# Mutating an antibody against a DUF2492 family protein

The target is a DUF2492 family protein from Vibrionaceae.

Target sequence: MKQDIHGHVVLNILIDSKEPLPRAQLEEKIESEFGSEVCFHTCSQQDLTLAELLDFLLSKKKIVATEEGLTANPERMCHH

Starting antibody Fv, with heavy and light chains each numbered sequentially: VH: EVQLVQSGAEVKKPGSSVKVSCKASGGSIRFSGISWVRQAPGQGLEWMGGIFVILGRINYAQKFQGRVTITADESTSTAYMELSSLRSEDTAVYYCARENFMGRDDYYSWGQGTLVTVSS VL: NFMLTQPHSVSESPGKTVTISCTRSSGLDDDTDLYWYQQRPGSAPTTVIYRHNKRPSGVPDRFSGSIDSSSNSASLTISGLKTEDEADYYCQSEDFFGRYAVFGGGTKLTVL

The predicted pose of the binder on its target:
């Protein structure tokens, strides 16, 4: 059975990282913590692969891609 | 299924600290978010902070920043909240609430609450 | 940060339908987690709605939730009201990244 993980987990990994995280390193960390048989959901999305989750988070501007890797969107981090 | 059992009621003097525990029975807290929420007499629910246990990521409400410390011990399946420099307005019931990030049933289950009374 | 605003109280007769509103000051859409909790006097809260419209196992289907993104509002609707539904009801939502939680002020439901 695939483990179904809320996309907030991925966001928190990226927020906690001091540096943008290359996608391969993110995949390695997810496999290390949760295993290889995972899928993701958000409030509105279900049955996502990691790739599909990342596309969704990019489309919502929750994360951004940089030359160094993926990171939480800094323009949204200090939103009060 | 998973039950949260909190430590017992406490009576504290102003200026002291209190540490409330929250033990999950029937499961690990590794894949959990644990929130601490308090309720003063006759008042609503107030979020104090929370921890993503697997990442050790802690977030505090601005109001409590500097006075609250949240921790978790995976080996005992227990989360803790310590509130320092207690004042009379800290008299409240303190709840822990757990969200499991594994699976679609990712709603909060709540502990029974811990009454903390701060009086001189 | 944002605020959640609820009416202080609502009342309705047994068998009827009540709707409790929760207005978020900004940013409520279909991908925003929002929860509803029931708290009876002397008891811990229990979840009645999560992800704005889903019911935990054991919550009667007469409880339902919805959102209206155009008005940043969520609603808890309880049909076929029973006297045991008399409780305080709280909405709760999270910030954009799911790091911080905010509770509404709560709504006292009286069933007369």
């Amino acid at each position: 059975m695939k483990q179904d993980i809320h996309g907030h987990v991925v966001l928190n990994i990226l927020i906690d990282s001091k540096e943008p995280l290359p996608r391969a390193q993110l995949e390695e960390k997810i496999e290390s913590e949760f295993g290889s048989e995972v899928c993701f959901h958000t409030c509105s999305q279900q049955d996502l692969t990691l790739a599909e989750l990342l596309d969704f988070l990019l489309s919502k501007k929750k994360i951004v891609a940089t030359e160094e890797g993926l990171t939480a969107n800094p323009e949204r981090m200090c939103h009060h | 299924e998973v039950q949260l059992v909190q430590s017992g009621a406490e009576v504290k003097k102003p200026g002291s600290s209190v540490k409330v525990s929250c033990k999950a029975s029937g499961g690990s807290i590794r894949f959990s978010g644990i929130s601490w929420v308090r309720q003063a007499p006759g008042q609503g629910l107030e979020w104090m902070g929370g921890i993503f246990v697997i990442l050790g990521r802690i977030n505090y409400a601005q109001k409590f920043q500097g006075r609250v410390t949240i921790t978790a011990d995976e080996s005992t399946s227990t989360a803790y909240m310590e509130l320092s420099s207690l004042r009379s307005e800290d008299t409240a019931v303190y709840y822990c609430a757990r969200e499991n990030f594994m699976g679609r049933d990712d709603y909060y289950s709540w502990g029974q609450g811990t009454l903390v009374t701060v009086s001189s | 940060n944002f605020m959640l605003t609820q009416p202080h109280s609502v009342s309705e007769s047994p068998g009827k339908t009540v709707t409790i509103s929760c207005t978020r000051s900004s940013g409520l859409d279909d991908d925003t987690d929002l929860y509803w909790y029931q708290q009876r006097p002397g008891s811990a809260p229990t979840t009645v709605i999560y992800r704005h419209n889903k019911r935990p196992s054991g919550v009667p289907d007469r409880f339902s939730g919805s959102i209206d993104s155009s008005s940043n509002s969520a609603s808890l609707t309880i049909s076929g009201l029973k006297t045991e539904d008399e409780a305080d009801y709280y909405c709760q939502s999270e910030d954009f990244f799911g790091r911080y939680a905010v509770f509404g002020g709560g709504t006292k439901l009286t069933v007369l």

All structures and binding effects described here are computed predictions, not experimental measurements.

## 1. Heavy F101L

Heavy F101, in CDR-H3, rests against target V9 and makes a backbone hydrogen bond with target H6. In the presence of F101L, predicted binding appears essentially unaffected. Leucine still covers V9, though the hydrogen bond goes, so the ring seems dispensable. The starting design remains the template, the design on which the next mutant is built.

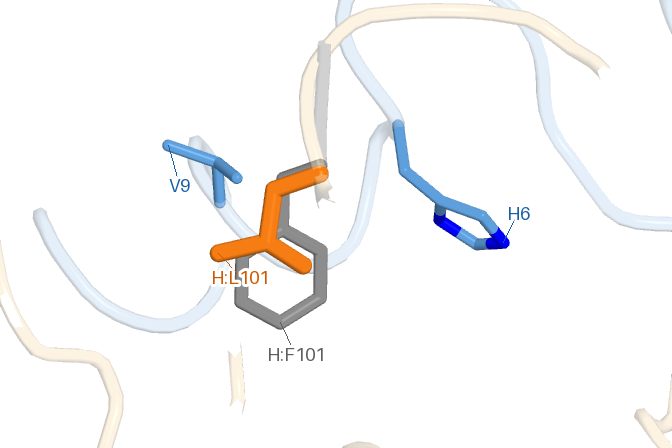
Heavy F101L, with the old side chain in gray, the new one in orange, and target H6 and V9 in blue. In every panel, a dashed line is a polar contact in that particular model; some don't hold up in repeat predictions, and the text doesn't count them.

## 2. Heavy L55R

Heavy L55, in CDR-H2, lies against the target's helical N12 and I13. Upon L55R, the complex is predicted to form about as readily, and the template stays. Arginine keeps I13 and forms salt bridges with target D16 and E33, but heavy R30 loses its own bridge to E33. The gains and losses may cancel.

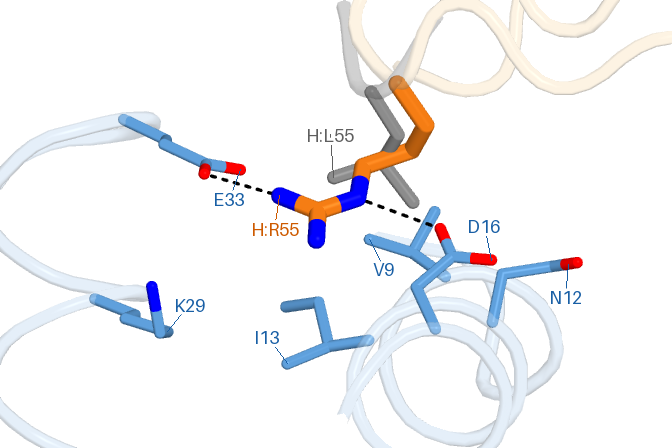
Heavy L55R among target N12, I13, D16 and E33.

## 3. Heavy F31K/F101L

Heavy F31, in CDR-H1, touches target F34, while heavy F101 meets target H6 and V9. The predicted call on F31K/F101L: far better. This becomes the template.

Heavy K31 hydrogen bonds to target Q3, heavy L101 keeps V9, and light D30 gains a salt bridge to target K60. Since F101L alone changes little, the lysine probably drives the gain, perhaps by offering Q3 a polar partner, though the mutations could also cooperate.

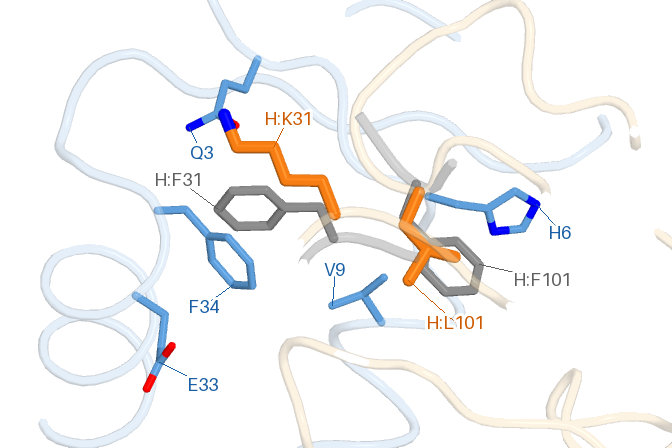
Heavy F31K/F101L with target Q3, H6, V9, E33 and F34.

## 4. Light D30I/F97W

Light D30, in CDR-L1, pairs with target K60. Light F97, in CDR-L3, nestles among target L11, I15, K62, A72, R76 and M77. Due to D30I/F97W, the predicted interaction is severely undermined. The mutant cannot be placed reliably on the target, so its contacts are unknown. Losing the charge or crowding the pocket could each be responsible.

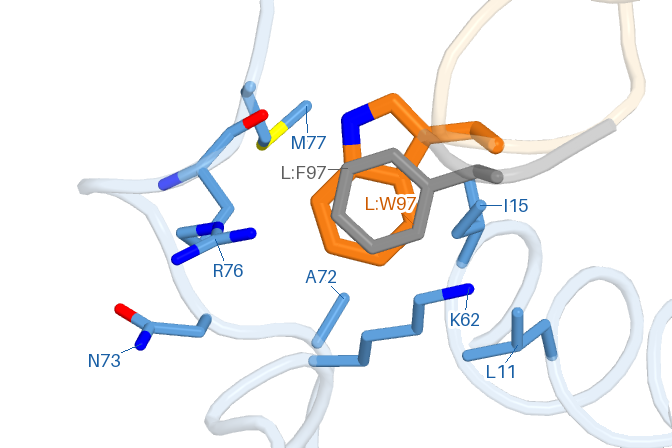
Light F97W with target L11, I15, A72, R76 and M77.

## 5. Heavy K31Y/light E94D

Heavy K31 bonds to target Q3, and light E94, in CDR-L3, only grazes target H8. If the template takes K31Y/E94D, it is expected to bind less strongly. Tyrosine trades Q3 for hydrogen bonds to target E33 and packing on E33 and F34, while light D33 loses its bond to target H6. The result fits a preference for lysine at heavy 31, but E94D may contribute.

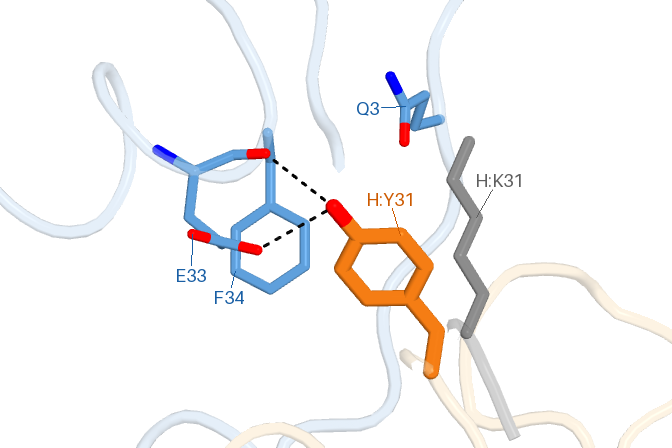
Heavy K31Y beside target Q3, E33 and F34.

## 6. Heavy L55H

Heavy L55 sits on target N12 and I13. Following L55H, the modelled complex is far less stable. Histidine holds only I13, and light F97 loses its backbone bond to N12 and its contact with target A72. A rigid, polar ring may fit this helix less well than either leucine or the flexible stem of arginine.

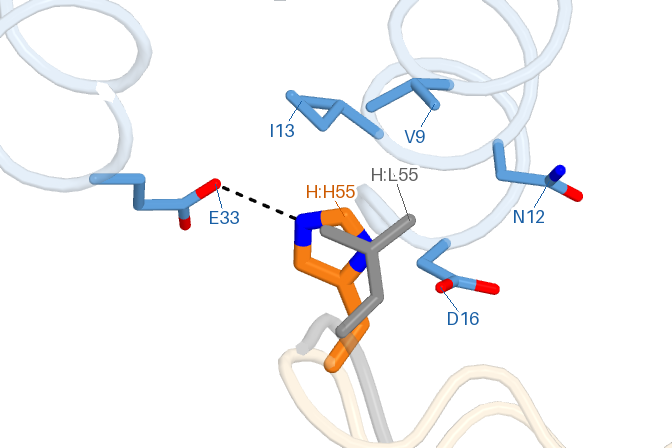
Heavy L55H near target V9, N12, I13 and D16.

## 7. Light T32K

Light T32, in CDR-L1, makes only glancing contact with target C43. In the presence of T32K, predicted binding appears greatly diminished, and no trustworthy bound arrangement emerges. The contacts do not explain this, though a long, positive side chain might disturb the acidic loop around it.

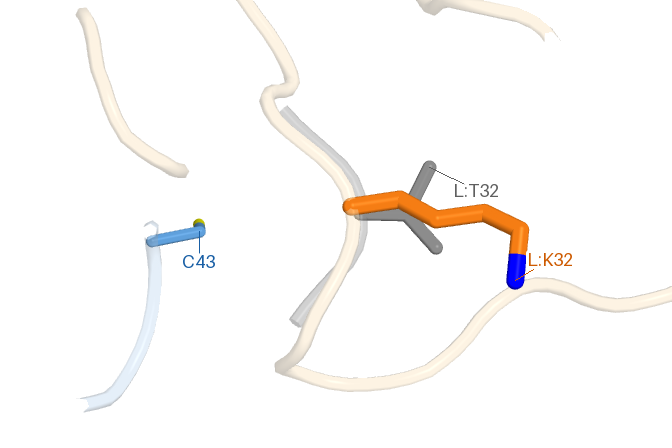
Light T32K next to target C43.

## 8. Heavy L55F/light D30G

Heavy L55 contacts target N12 and I13, and light D30 bridges to target K60. Upon L55F/D30G, the complex is predicted to form far less readily. Phenylalanine adds contact with target V9, but glycine gives up the salt bridge, and neighboring light D31 loses hydrogen bonds to target T42 and the backbone of C43 and S44. A loosened CDR-L1 is a plausible cause, although the new ring may also cost something.

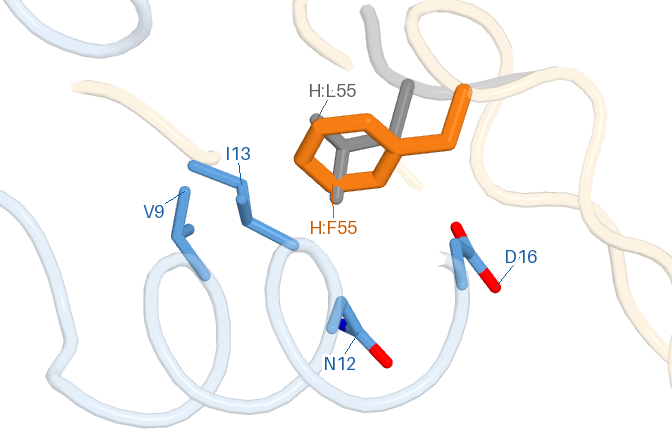
Heavy L55F with target V9, N12, I13 and D16.

## 9. Heavy R104K/light R99Y

Heavy R104, in CDR-H3, forms salt bridges with target D4 and D47 and a hydrogen bond with Q46. Light R99, in CDR-L3, leans on target I15. The predicted call on R104K/R99Y: far worse. The modelled complex is too uncertain to read. Lysine may not span both aspartates as arginine's broad tip does, but either mutation could be at fault.

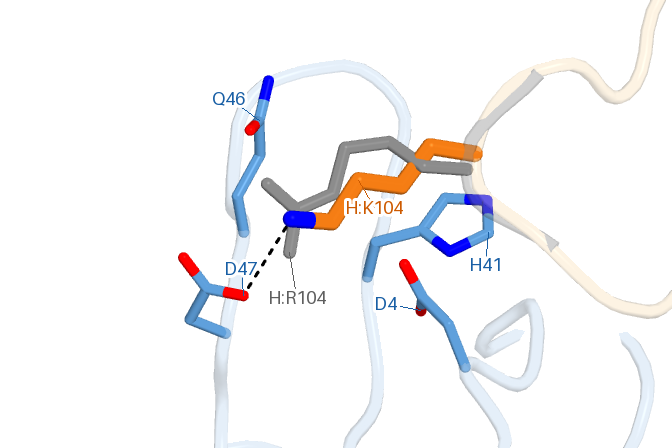
Heavy R104K with target D4, H41, Q46 and D47.

## 10. Light F97Y

Light F97 fills the pocket lined by target L11, I15, K62, A72, R76 and M77. With F97Y, the predicted interaction is largely undisturbed, and the template keeps phenylalanine. Tyrosine retains close contact only with I15 and A72, which suggests that a similarly sized ring suffices even when its packing shifts.

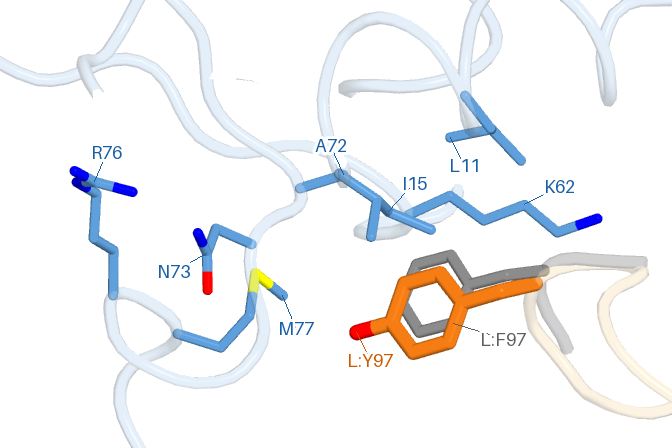
Light F97Y among target L11, I15, A72, R76 and M77.

## 11. Heavy M102A

Heavy M102, in CDR-H3, packs against target I5 and F34. If the template takes M102A, it is expected to bind more strongly, so this mutation is carried forward.

Alanine gives up I5 but keeps F34, touches target Q3 and adds a backbone hydrogen bond with target D4. Heavy K31 also reaches F34. The smaller side chain probably lets the loop settle against the target's strand, where backbone pairing can outweigh lost bulk.

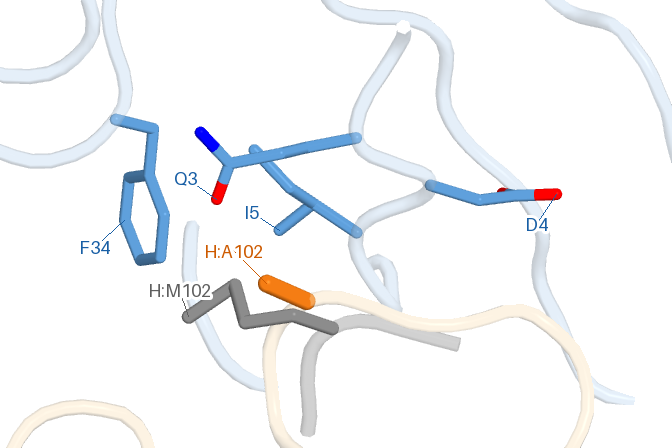
Heavy M102A alongside target Q3, D4, I5 and F34.

## 12. Light F96D/R99L

Light F96, in CDR-L3, lies against the target's positively charged K61, K62 and R76, while light R99 touches target I15. Following F96D/R99L, the modelled complex is less stable. Aspartate makes a salt bridge with R76 and leucine still reaches I15, though light D33 slips off target C43. The new charge pair looks favorable, so suspicion falls on R99L, but this mutant cannot separate the two.

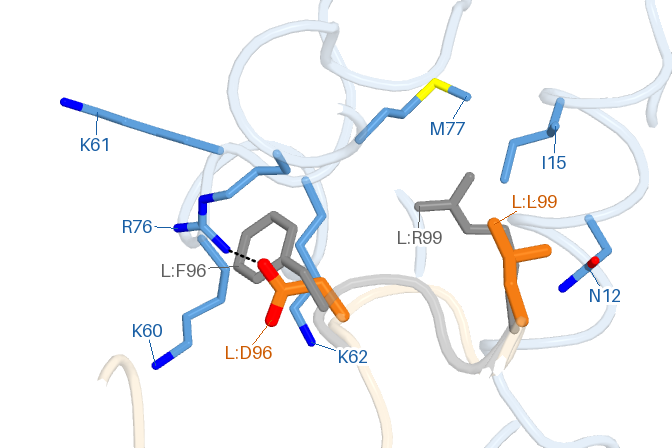
Light F96D/R99L with target I15, K61, K62 and R76.

## 13. Light R99K

Light R99, resting on target I15, is exchanged for another positive residue. In the presence of R99K, predicted binding appears diminished. Lysine keeps I15, but target N12 loses its packing with heavy L55 and its hydrogen bond with heavy R57. Charge alone seems insufficient, and arginine's shape may help organize the surroundings of N12.

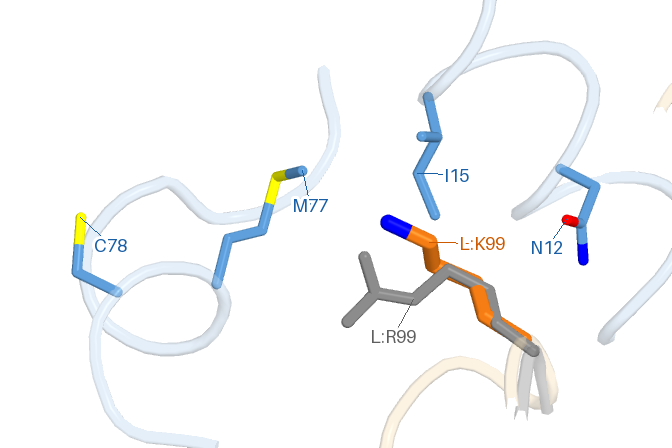
Light R99K near target N12, I15, M77 and C78.

## 14. Light G98L

Light G98, in CDR-L3, just brushes target H8 and N12. Upon G98L, the complex is predicted to form far less readily. Leucine presses on H8, while heavy A102 loses its backbone bond to target D4 and heavy L55 leaves target I13. Added bulk here may shift the antibody, or the loop may need glycine's flexibility.

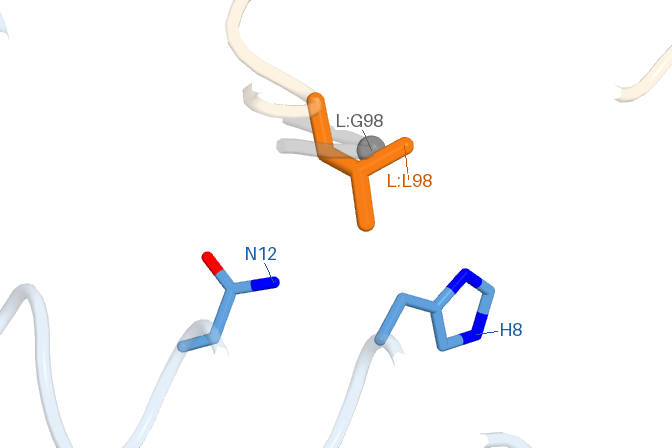
Light G98L beside target H8 and N12.

## 15. Heavy R57T/light F96D

Heavy R57, in CDR-H2, hydrogen bonds to target N12 and forms a salt bridge with target D16. Light F96 lies on target K61, K62 and R76. The predicted call on R57T/F96D: better. Both mutations enter the template.

Threonine hydrogen bonds to D16, aspartate pairs with R76, and light R99 now bonds to N12. Heavy L101 also gains a backbone bond to target H6. Aspartate plausibly suits the basic patch, while threonine may make room for light R99, but neither mutation is tested alone.

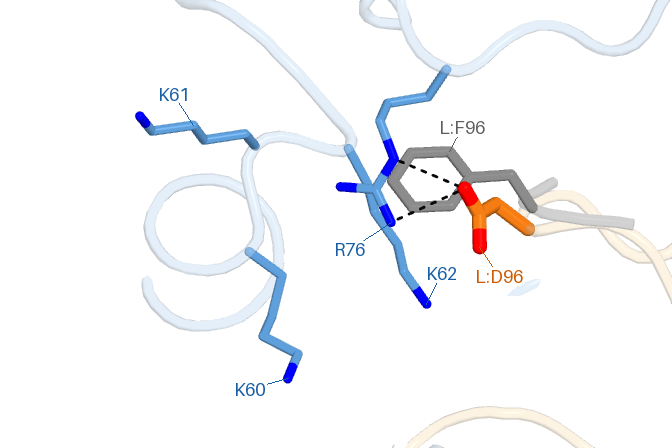
Light F96D with target K60, K61, K62 and R76.

## 16. Heavy L55F/light F97Y

Heavy L55 covers target N12 and I13, and light F97 sits among target L11, I15, A72, R76 and M77. Due to L55F/F97Y, the predicted interaction is undermined. Tyrosine adds hydrogen bonds to the backbone of target K62 and N73. Phenylalanine keeps I13 but leaves N12 for target V9 and K29, and heavy F52 loses target H8. F97Y was neutral on an earlier template, making the ring at heavy 55 the likelier problem.

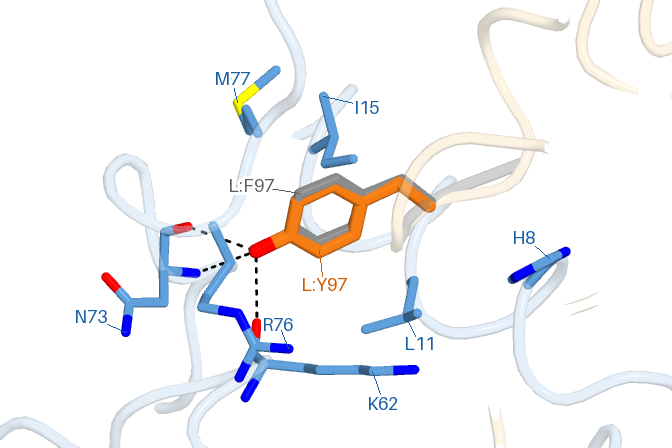
Light F97Y with target L11, I15, K62, N73 and R76.

## 17. Heavy G103T/light D33E

Heavy G103, in CDR-H3, pairs its backbone with target D4. Light D33, in CDR-L1, now only skims target H6, H8 and C43. If the template takes G103T/D33E, it is expected to bind about as strongly, so neither mutation is kept. Threonine preserves the backbone bond, and the longer glutamate bonds to H6 and touches C43. Losses may offset this, as heavy A102 leaves target F34 and light R51 releases target T42.

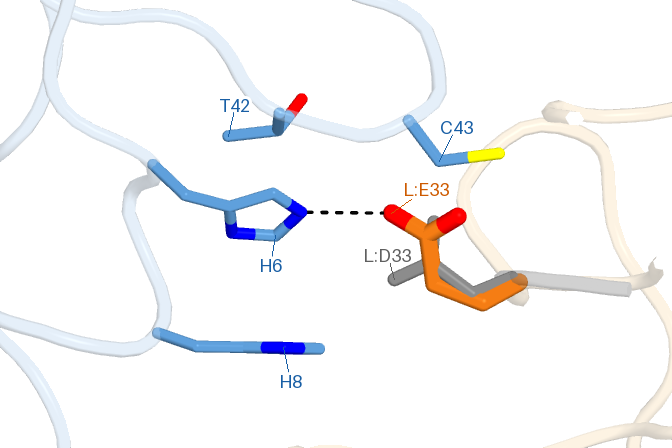
Light D33E near target H6, H8, T42 and C43.

## 18. Light H52L/G98I

Light H52, in CDR-L2, hardly reaches target C43, and light G98 has similarly faint contact with target H8. Following H52L/G98I, the modelled complex is less stable. Both new side chains pack against those neighbors, but heavy L101 loses its backbone bond to target H6, and packing on target N12 and D16 thins. The resemblance to G98L points to bulk at light 98, although H52L may share the blame.

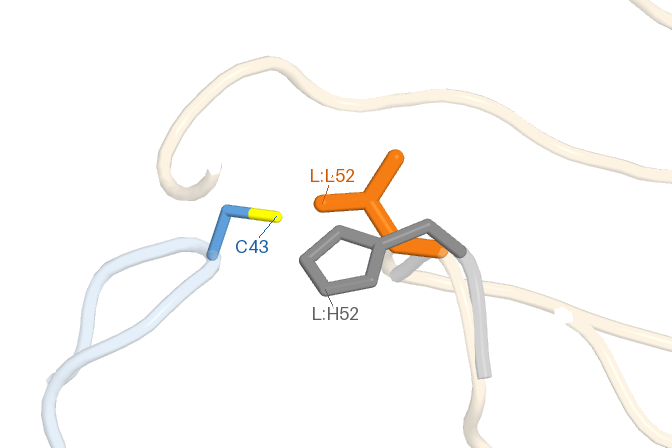
Light H52L next to target C43.

## The resulting design

The best design is mutant 15, which carries heavy F31K/R57T/F101L/M102A and light F96D. It is predicted to bind far better than the start, and its interface is modelled with confidence.

Final sequence: VH: EVQLVQSGAEVKKPGSSVKVSCKASGGSIRKSGISWVRQAPGQGLEWMGGIFVILGTINYAQKFQGRVTITADESTSTAYMELSSLRSEDTAVYYCARENLAGRDDYYSWGQGTLVTVSS VL: NFMLTQPHSVSESPGKTVTISCTRSSGLDDDTDLYWYQQRPGSAPTTVIYRHNKRPSGVPDRFSGSIDSSSNSASLTISGLKTEDEADYYCQSEDDFGRYAVFGGGTKLTVL

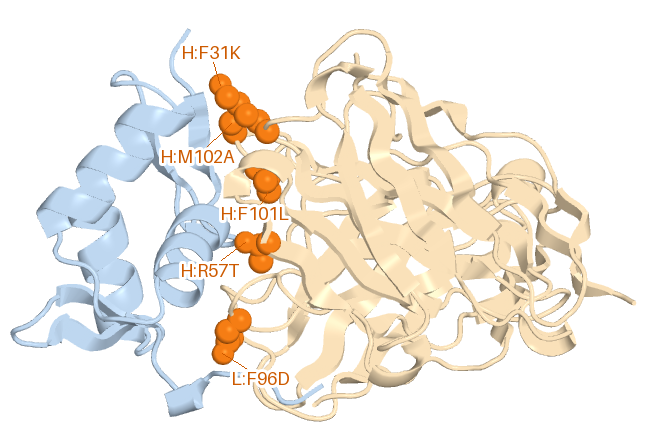
The final complex, with the target in pale blue, the binder in pale orange, and side chains that differ from the start as orange spheres.

## What this target wants from a binder

The predictions favor a CDR-H3 that pairs its backbone with target D4 and H6. Leucine at heavy 101 and a small alanine at heavy 102 suit this strand, with lysine at heavy 31 reaching target Q3 nearby.

They also favor matched charges. Light D29, D30, D31 and D96 face the target's basic K60, K62 and R76, with light D31 also bonding to target T42 through S44. Heavy R104 meets target D4 and D47, heavy R30 meets target E33, and light R99 engages target N12 and D16, sharing the latter with heavy T57.

For nonpolar packing, the models favor phenylalanine or tyrosine at light 97, against target I15 and A72, and leucine at heavy 55, against target I13, where arginine is also tolerated.

They argue against rings at heavy 55, bulk in place of light G98, lysine at light 32 and replacing light R99. Tryptophan at light 97 and the loss of light D30 or heavy R104 are also suspect, though seen only in double mutants. Throughout, a new contact is worth judging alongside what it displaces elsewhere in the interface.